The target is a B box-type domain-containing protein from Mytilus.

Target sequence: MASSKPIPCGPCQEGKVKTKADIWCYNCDEGLCSTCSGHHKRSKGTRDHKTIDIKCYKPSIVAIKTECDKHGQQLNLYCPSHLMPCCDQCISTSHSKCTGIKSLASVVEKTKIEKSTQSVQKQIDSIKYFLDKLINNKSKNIKRSEQENDNIKELIHEIQGHK

Starting nanobody, numbered sequentially along the chain: QVQLQESGGGLVQPGSSLRLSCAASGFPFYRFEMHWVRQAPGKGPEWVSSIDNLNGETNYATSVKGRFSISRDNPSKTLYLQMNSLRPEDSAVYYCAALRFFLLGGGLYLQIYRGQGTQVTVSS

All structures and binding effects described here are computed predictions, and none has been measured experimentally.

The first variant carries F101T in the binder's CDR3, and its complex is predicted to be looser than that of the starting design. Phe101 rests against target Tyr78, Leu104, Val107 and Val108, and its backbone hydrogen-bonds to that of target Glu109. With threonine, the binder cannot be placed reliably. A small, polar side chain probably covers this hydrophobic patch poorly, and the starting design remains the current lead.

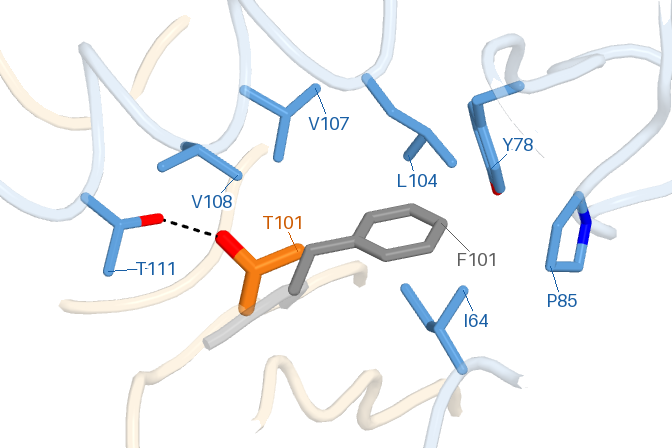
F101T, with the old side chain in gray, the new one in orange and target residues, including Tyr78, Leu104, Val107 and Val108, in blue. The close-ups each come from a single predicted structure, whose polar contacts are dashed; some don't hold up in repeat predictions, and the text doesn't count them.

L108G, also in CDR3, makes predicted binding weaker. Leu108 pairs its backbone with target Ile64 and contacts target Ile64, Leu104 and Val108, whereas the glycine variant has no well-defined binding mode. Glycine removes the nonpolar side chain and adds flexibility, either of which could unsettle this segment.

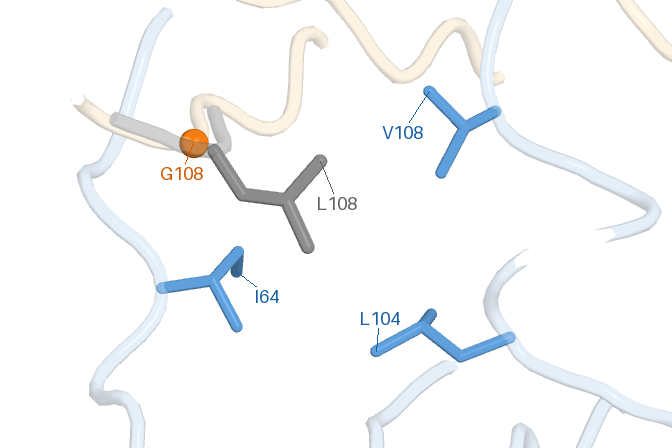
L108G, overlaid on the earlier design's pose, with target Ile64, Leu104 and Val108.

Against the target, E33T in CDR1 is expected to make for an essentially unchanged binder. Glu33 forms a salt bridge with target Lys102, while Thr33 finds no lasting partner and the binder shifts position. The charge pair appears dispensable, although the shift may mask its loss. Glu33 is retained.

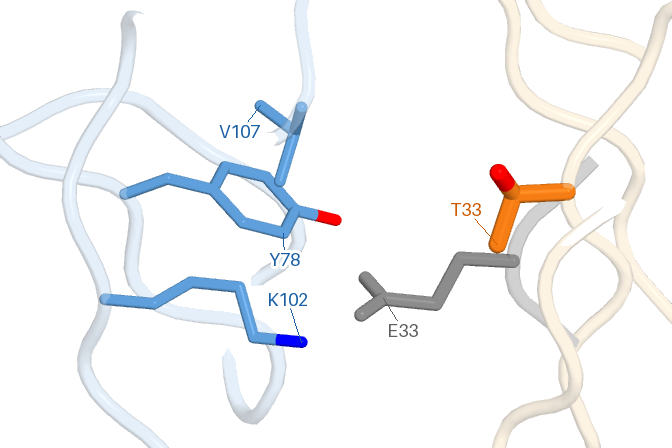
E33T with target Tyr78, Lys102 and Val107.

The complex with the binder bearing N53H, in CDR2, is predicted to be far tighter than with the current lead. Asn53 has no consistent contact, but His53 lies against target Glu114, a helical residue, and hydrogen-bonds to it. The larger imidazole plausibly brings a donor within reach of this carboxylate. This variant becomes the current lead.

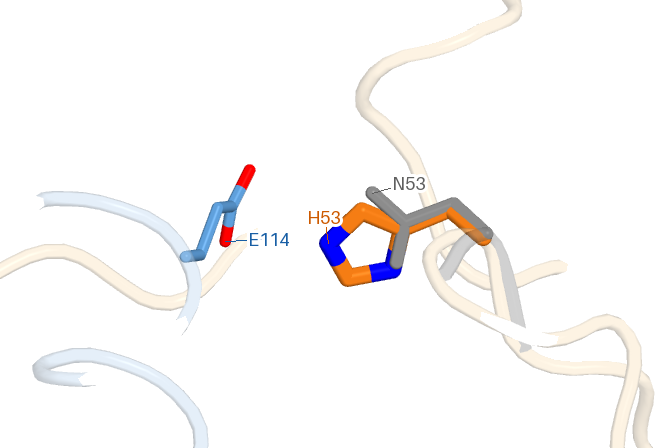
N53H with target Glu114, the earlier binder overlaid on the new pose.

L103A in CDR3 makes modelled binding much weaker. In the current lead, Leu103 lies along target Thr111 and Lys112, while alanine only grazes target Val108. A methyl group is probably too short to cover the nonpolar parts of these helical residues, and the substitution is dropped.

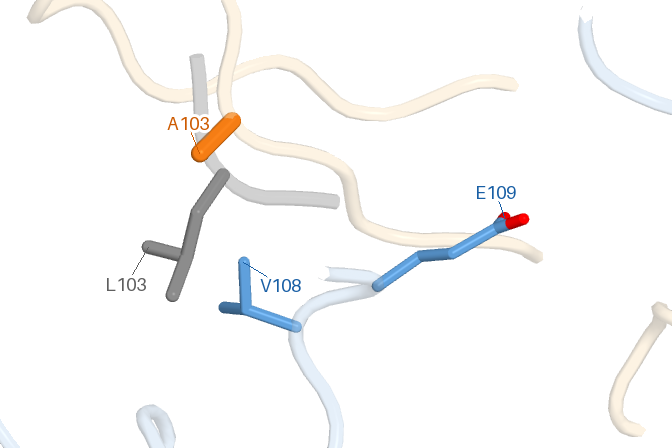
L103A with target Val108 and Glu109, the earlier binder overlaid on the new pose.

Q111M in CDR3 makes for a binder of about the same predicted affinity. Gln111 contacts target Ser60 and Ile61, and methionine keeps Ile61 while exchanging Ser60 for Trp24 and Tyr26. Elsewhere, binder Arg100 gains a salt bridge with target Glu114, and binder Phe102 meets target Asp29. These new contacts bring no evident net benefit, so Gln111 stays.

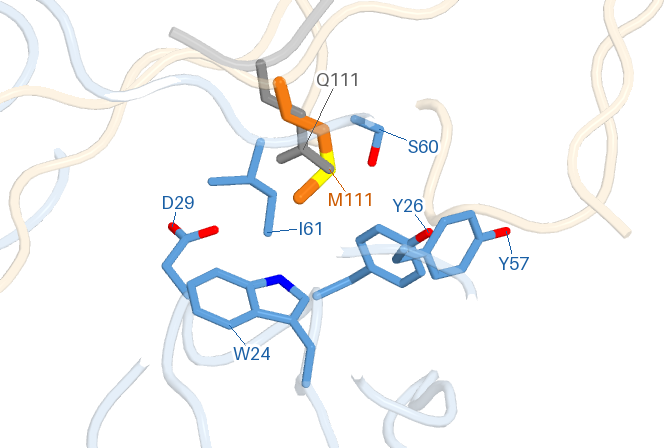
Q111M with target Trp24, Tyr26, Ser60 and Ile61.

With F102Q in CDR3, the complex is predicted to be tighter than with the current lead. Phe102 leans on target Ile61, whereas the glutamine amide hydrogen-bonds to target Tyr57. Binder Arg31 gains a hydrogen bond to the backbone of target Asn27 and a contact with target Asp29, and binder Arg100 forms a salt bridge with target Glu114. Binder Ile112, however, loses its backbone pairing with target Ser60. A polar side chain may suit the tyrosine hydroxyl better, though the surrounding rearrangement could also contribute. N53H+F102Q becomes the current lead.

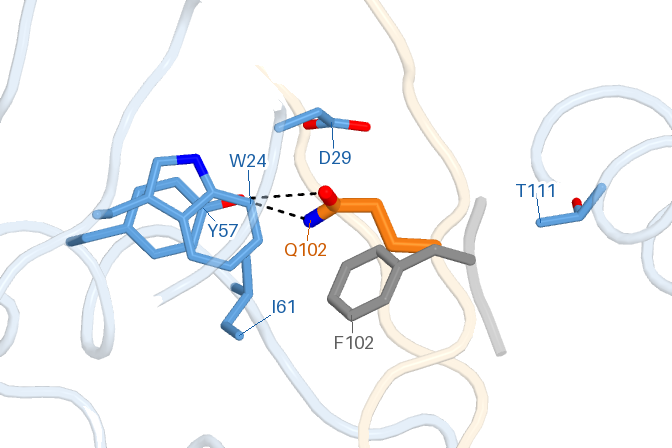
F102Q with target Asp29, Tyr57 and Ile61.

F101L makes computed binding much weaker. In the current lead, the CDR3 ring of Phe101 spans target Ile64, Tyr78 and Val107. Leucine keeps only Val107 and adds a backbone hydrogen bond with target Thr111. Binder Leu99 also loses target Leu83, while binder Leu110 gains target Pro85. Hydrophobicity alone thus seems insufficient here, and the broad, flat ring is retained.

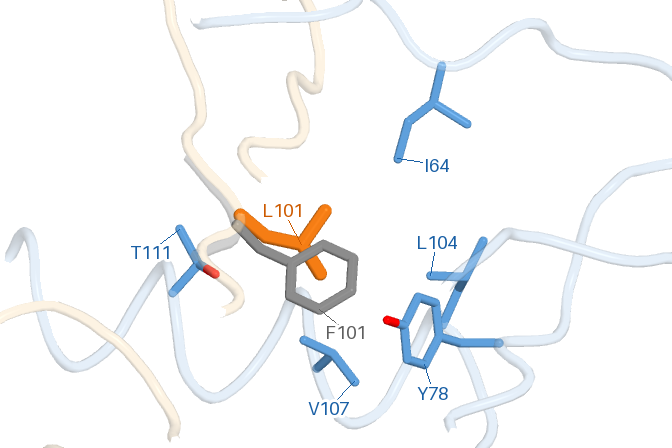
F101L with target Ile64, Tyr78, Val107 and Thr111.

L54F in CDR2 is expected to make for a binder comparable to the current lead. Leu54 contacts target Lys110 and Glu114, while phenylalanine meets target Glu114 and Thr117, and the salt bridge from binder Arg100 to Glu114 disappears. The ring seems to trade one stretch of surface for another, and it is not carried forward.

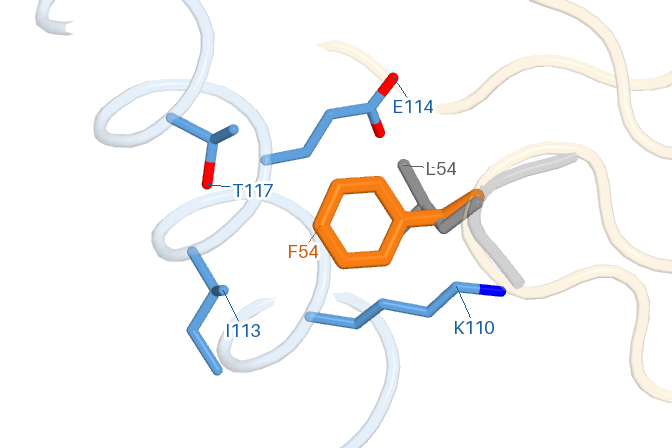
L54F with target Lys110, Ile113, Glu114 and Thr117.

The complex bearing R100Y in CDR3 is predicted to be about as tight as with the current lead. Arg100 forms salt bridges with target Asp29 and Glu114. Tyrosine gives these up but sits against Asp29 and hydrogen-bonds to it, and binder Gln111 gains a contact with target Tyr57. A neutral donor can apparently stand in for the positive charge, but with no advantage, so Arg100 stays.

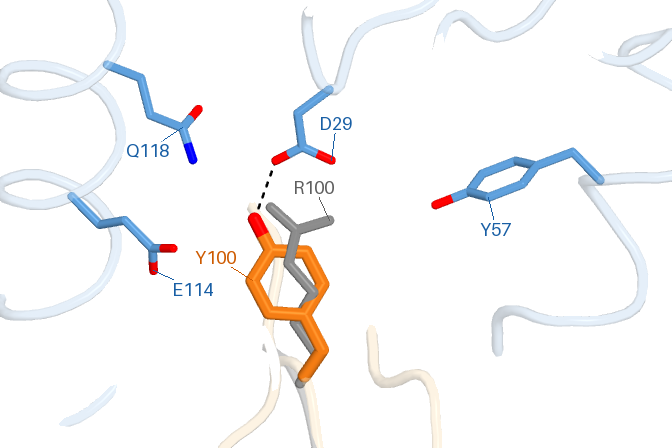
R100Y with target Asp29, Tyr57, Glu114 and Gln118.

F101W makes predicted binding much weaker. The fit of Phe101 against target Ile64, Tyr78 and Val107 gives way to a complex too uncertain for contacts to be assigned. The indole may be too bulky for the site. Taken with threonine and leucine, this suggests a need for the particular size and shape of phenylalanine, which is kept.

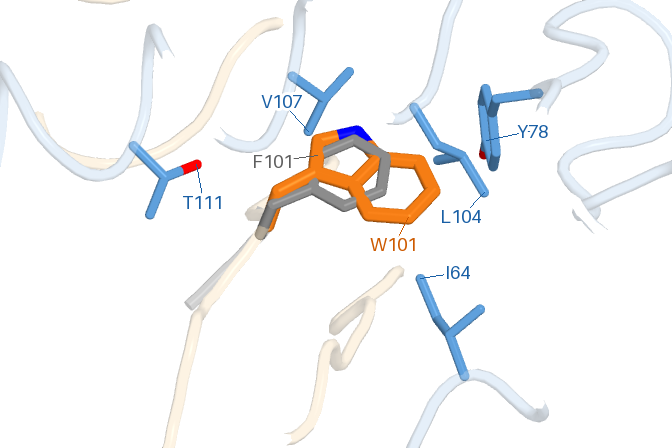
F101W, overlaid on the earlier design's pose, with target Ile64, Tyr78 and Val107.

L104W in CDR3 is predicted to make for a worse binder. Binder Leu104 touches target Trp24, and tryptophan extends this to target Ile7, Pro8 and Ile61. However, hydrogen bonds are lost from binder Gln102 to target Tyr57 and from binder Arg31 to the backbone of target Tyr26, while binder Leu103 gains target Val108. Accommodating the large ring may cost more in polar contacts than it returns in buried surface, and leucine stays.

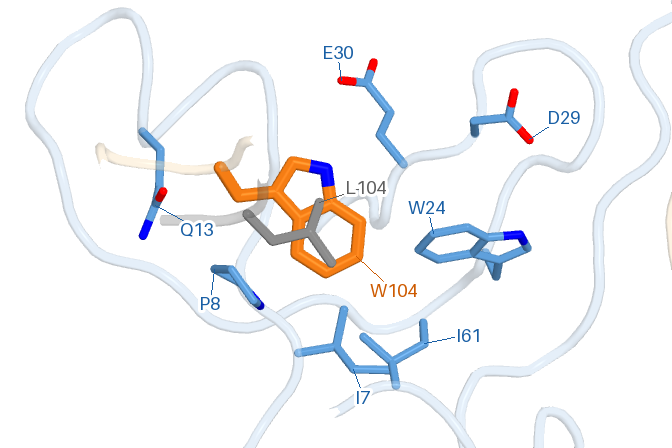
L104W with target Ile7, Pro8, Trp24 and Ile61.

With I112E, near the end of CDR3, the modelled complex is about as tight as with the current lead. Both side chains rest on target Leu83. The methylene groups of glutamate may preserve enough of this nonpolar contact for the charge to be tolerated. The current lead is unchanged.

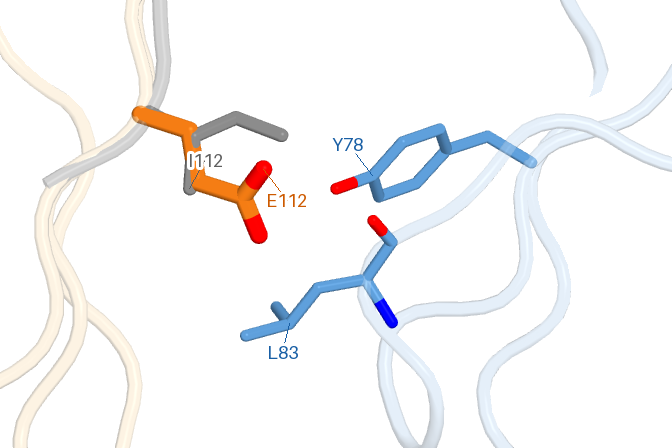
I112E with target Tyr78 and Leu83.

L110V in CDR3 makes little difference to predicted binding. Leu110 pairs its backbone with target Val62 and contacts target Ile64 and Tyr78. The shorter valine loses Tyr78 but keeps the rest, suggesting that reaching the tyrosine from this position is optional. The substitution is not adopted.

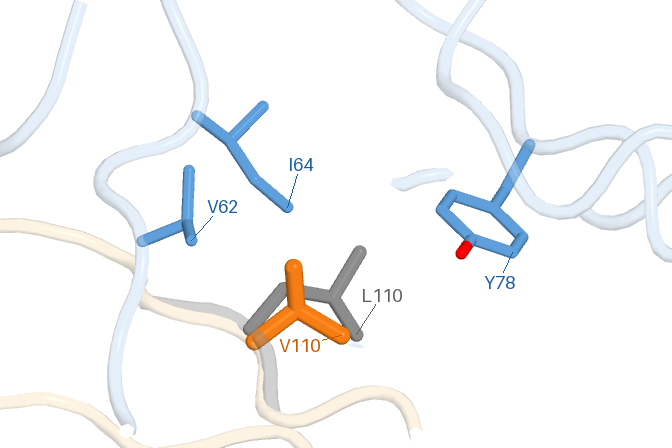
L110V with target Val62, Ile64 and Tyr78.

L103V is expected to make for a largely unchanged binder. In CDR3, Leu103 contacts target Thr111 and Lys112 and has a backbone hydrogen bond with target Lys115, while valine keeps only Thr111. Given the large predicted loss with alanine, a branched side chain able to reach Thr111 may be enough. Leucine is retained.

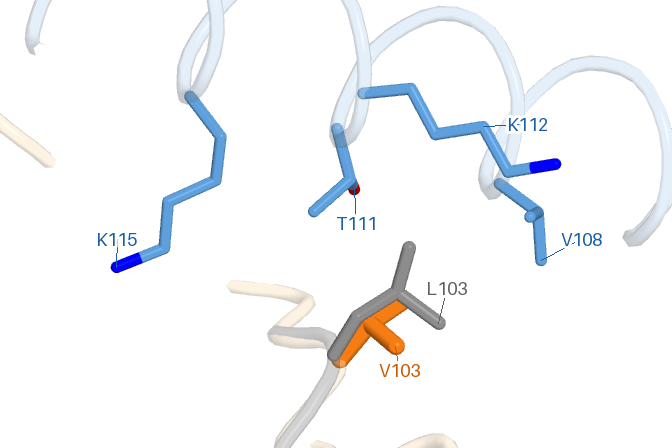
L103V with target Val108, Thr111, Lys112 and Lys115.

The complex bearing L110I is predicted to be much the same in strength as with the current lead. Like leucine, isoleucine at this CDR3 position maintains the backbone hydrogen bond with target Val62 and the contacts with target Ile64 and Tyr78. The site appears indifferent to where the side chain branches, and the current lead stands.

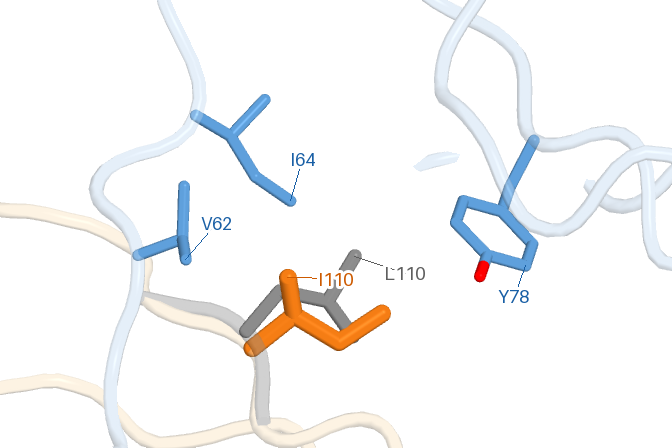
L110I with target Val62, Ile64 and Tyr78.

The best design overall is N53H+F102Q, which has a confidently modelled interface and is predicted to bind far better than the starting nanobody.

Final sequence: QVQLQESGGGLVQPGSSLRLSCAASGFPFYRFEMHWVRQAPGKGPEWVSSIDHLNGETNYATSVKGRFSISRDNPSKTLYLQMNSLRPEDSAVYYCAALRFQLLGGGLYLQIYRGQGTQVTVSS

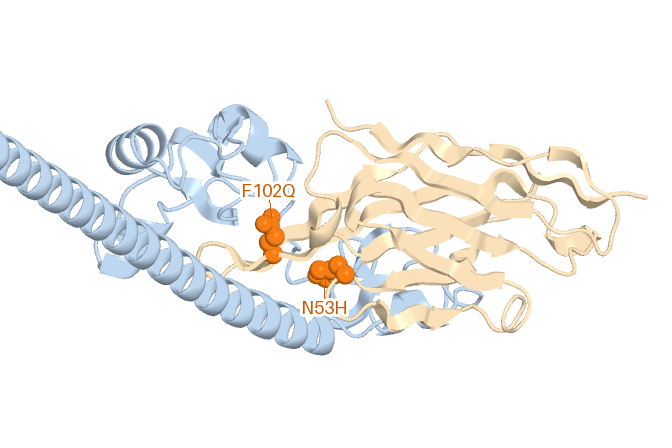
The whole final complex, with the target in pale blue, the binder in pale orange and the N53H+F102Q side chains as orange spheres.

The predictions favor a binder whose CDR3 covers the target's hydrophobic surface around Ile64, Tyr78, Val107 and Val108. Binder position 101 is best served by phenylalanine, position 108 by leucine rather than glycine, and position 103 by a branched aliphatic residue that reaches target Thr111. The backbones of binder residues 108 and 110 pair with target Ile64 and Val62, respectively, and leucine, valine or isoleucine serves at 110. Binder Pro45, Trp47 and Leu99 add contacts around target Pro80 to Leu83, though their importance is untested.

Around this core, the predicted gains come from hydrogen-bonding side chains: binder His53 facing target Glu114, and binder Gln102 facing target Tyr57. Binder positions 33, 54, 100, 111 and 112 each tolerate the one alternative tried, so the salt bridges from 33 and 100 appear replaceable. The predictions disfavor threonine, leucine or tryptophan at binder position 101, trimming 103 to alanine or 108 to glycine, and tryptophan at 104, where wider contact comes with the loss of hydrogen bonds elsewhere.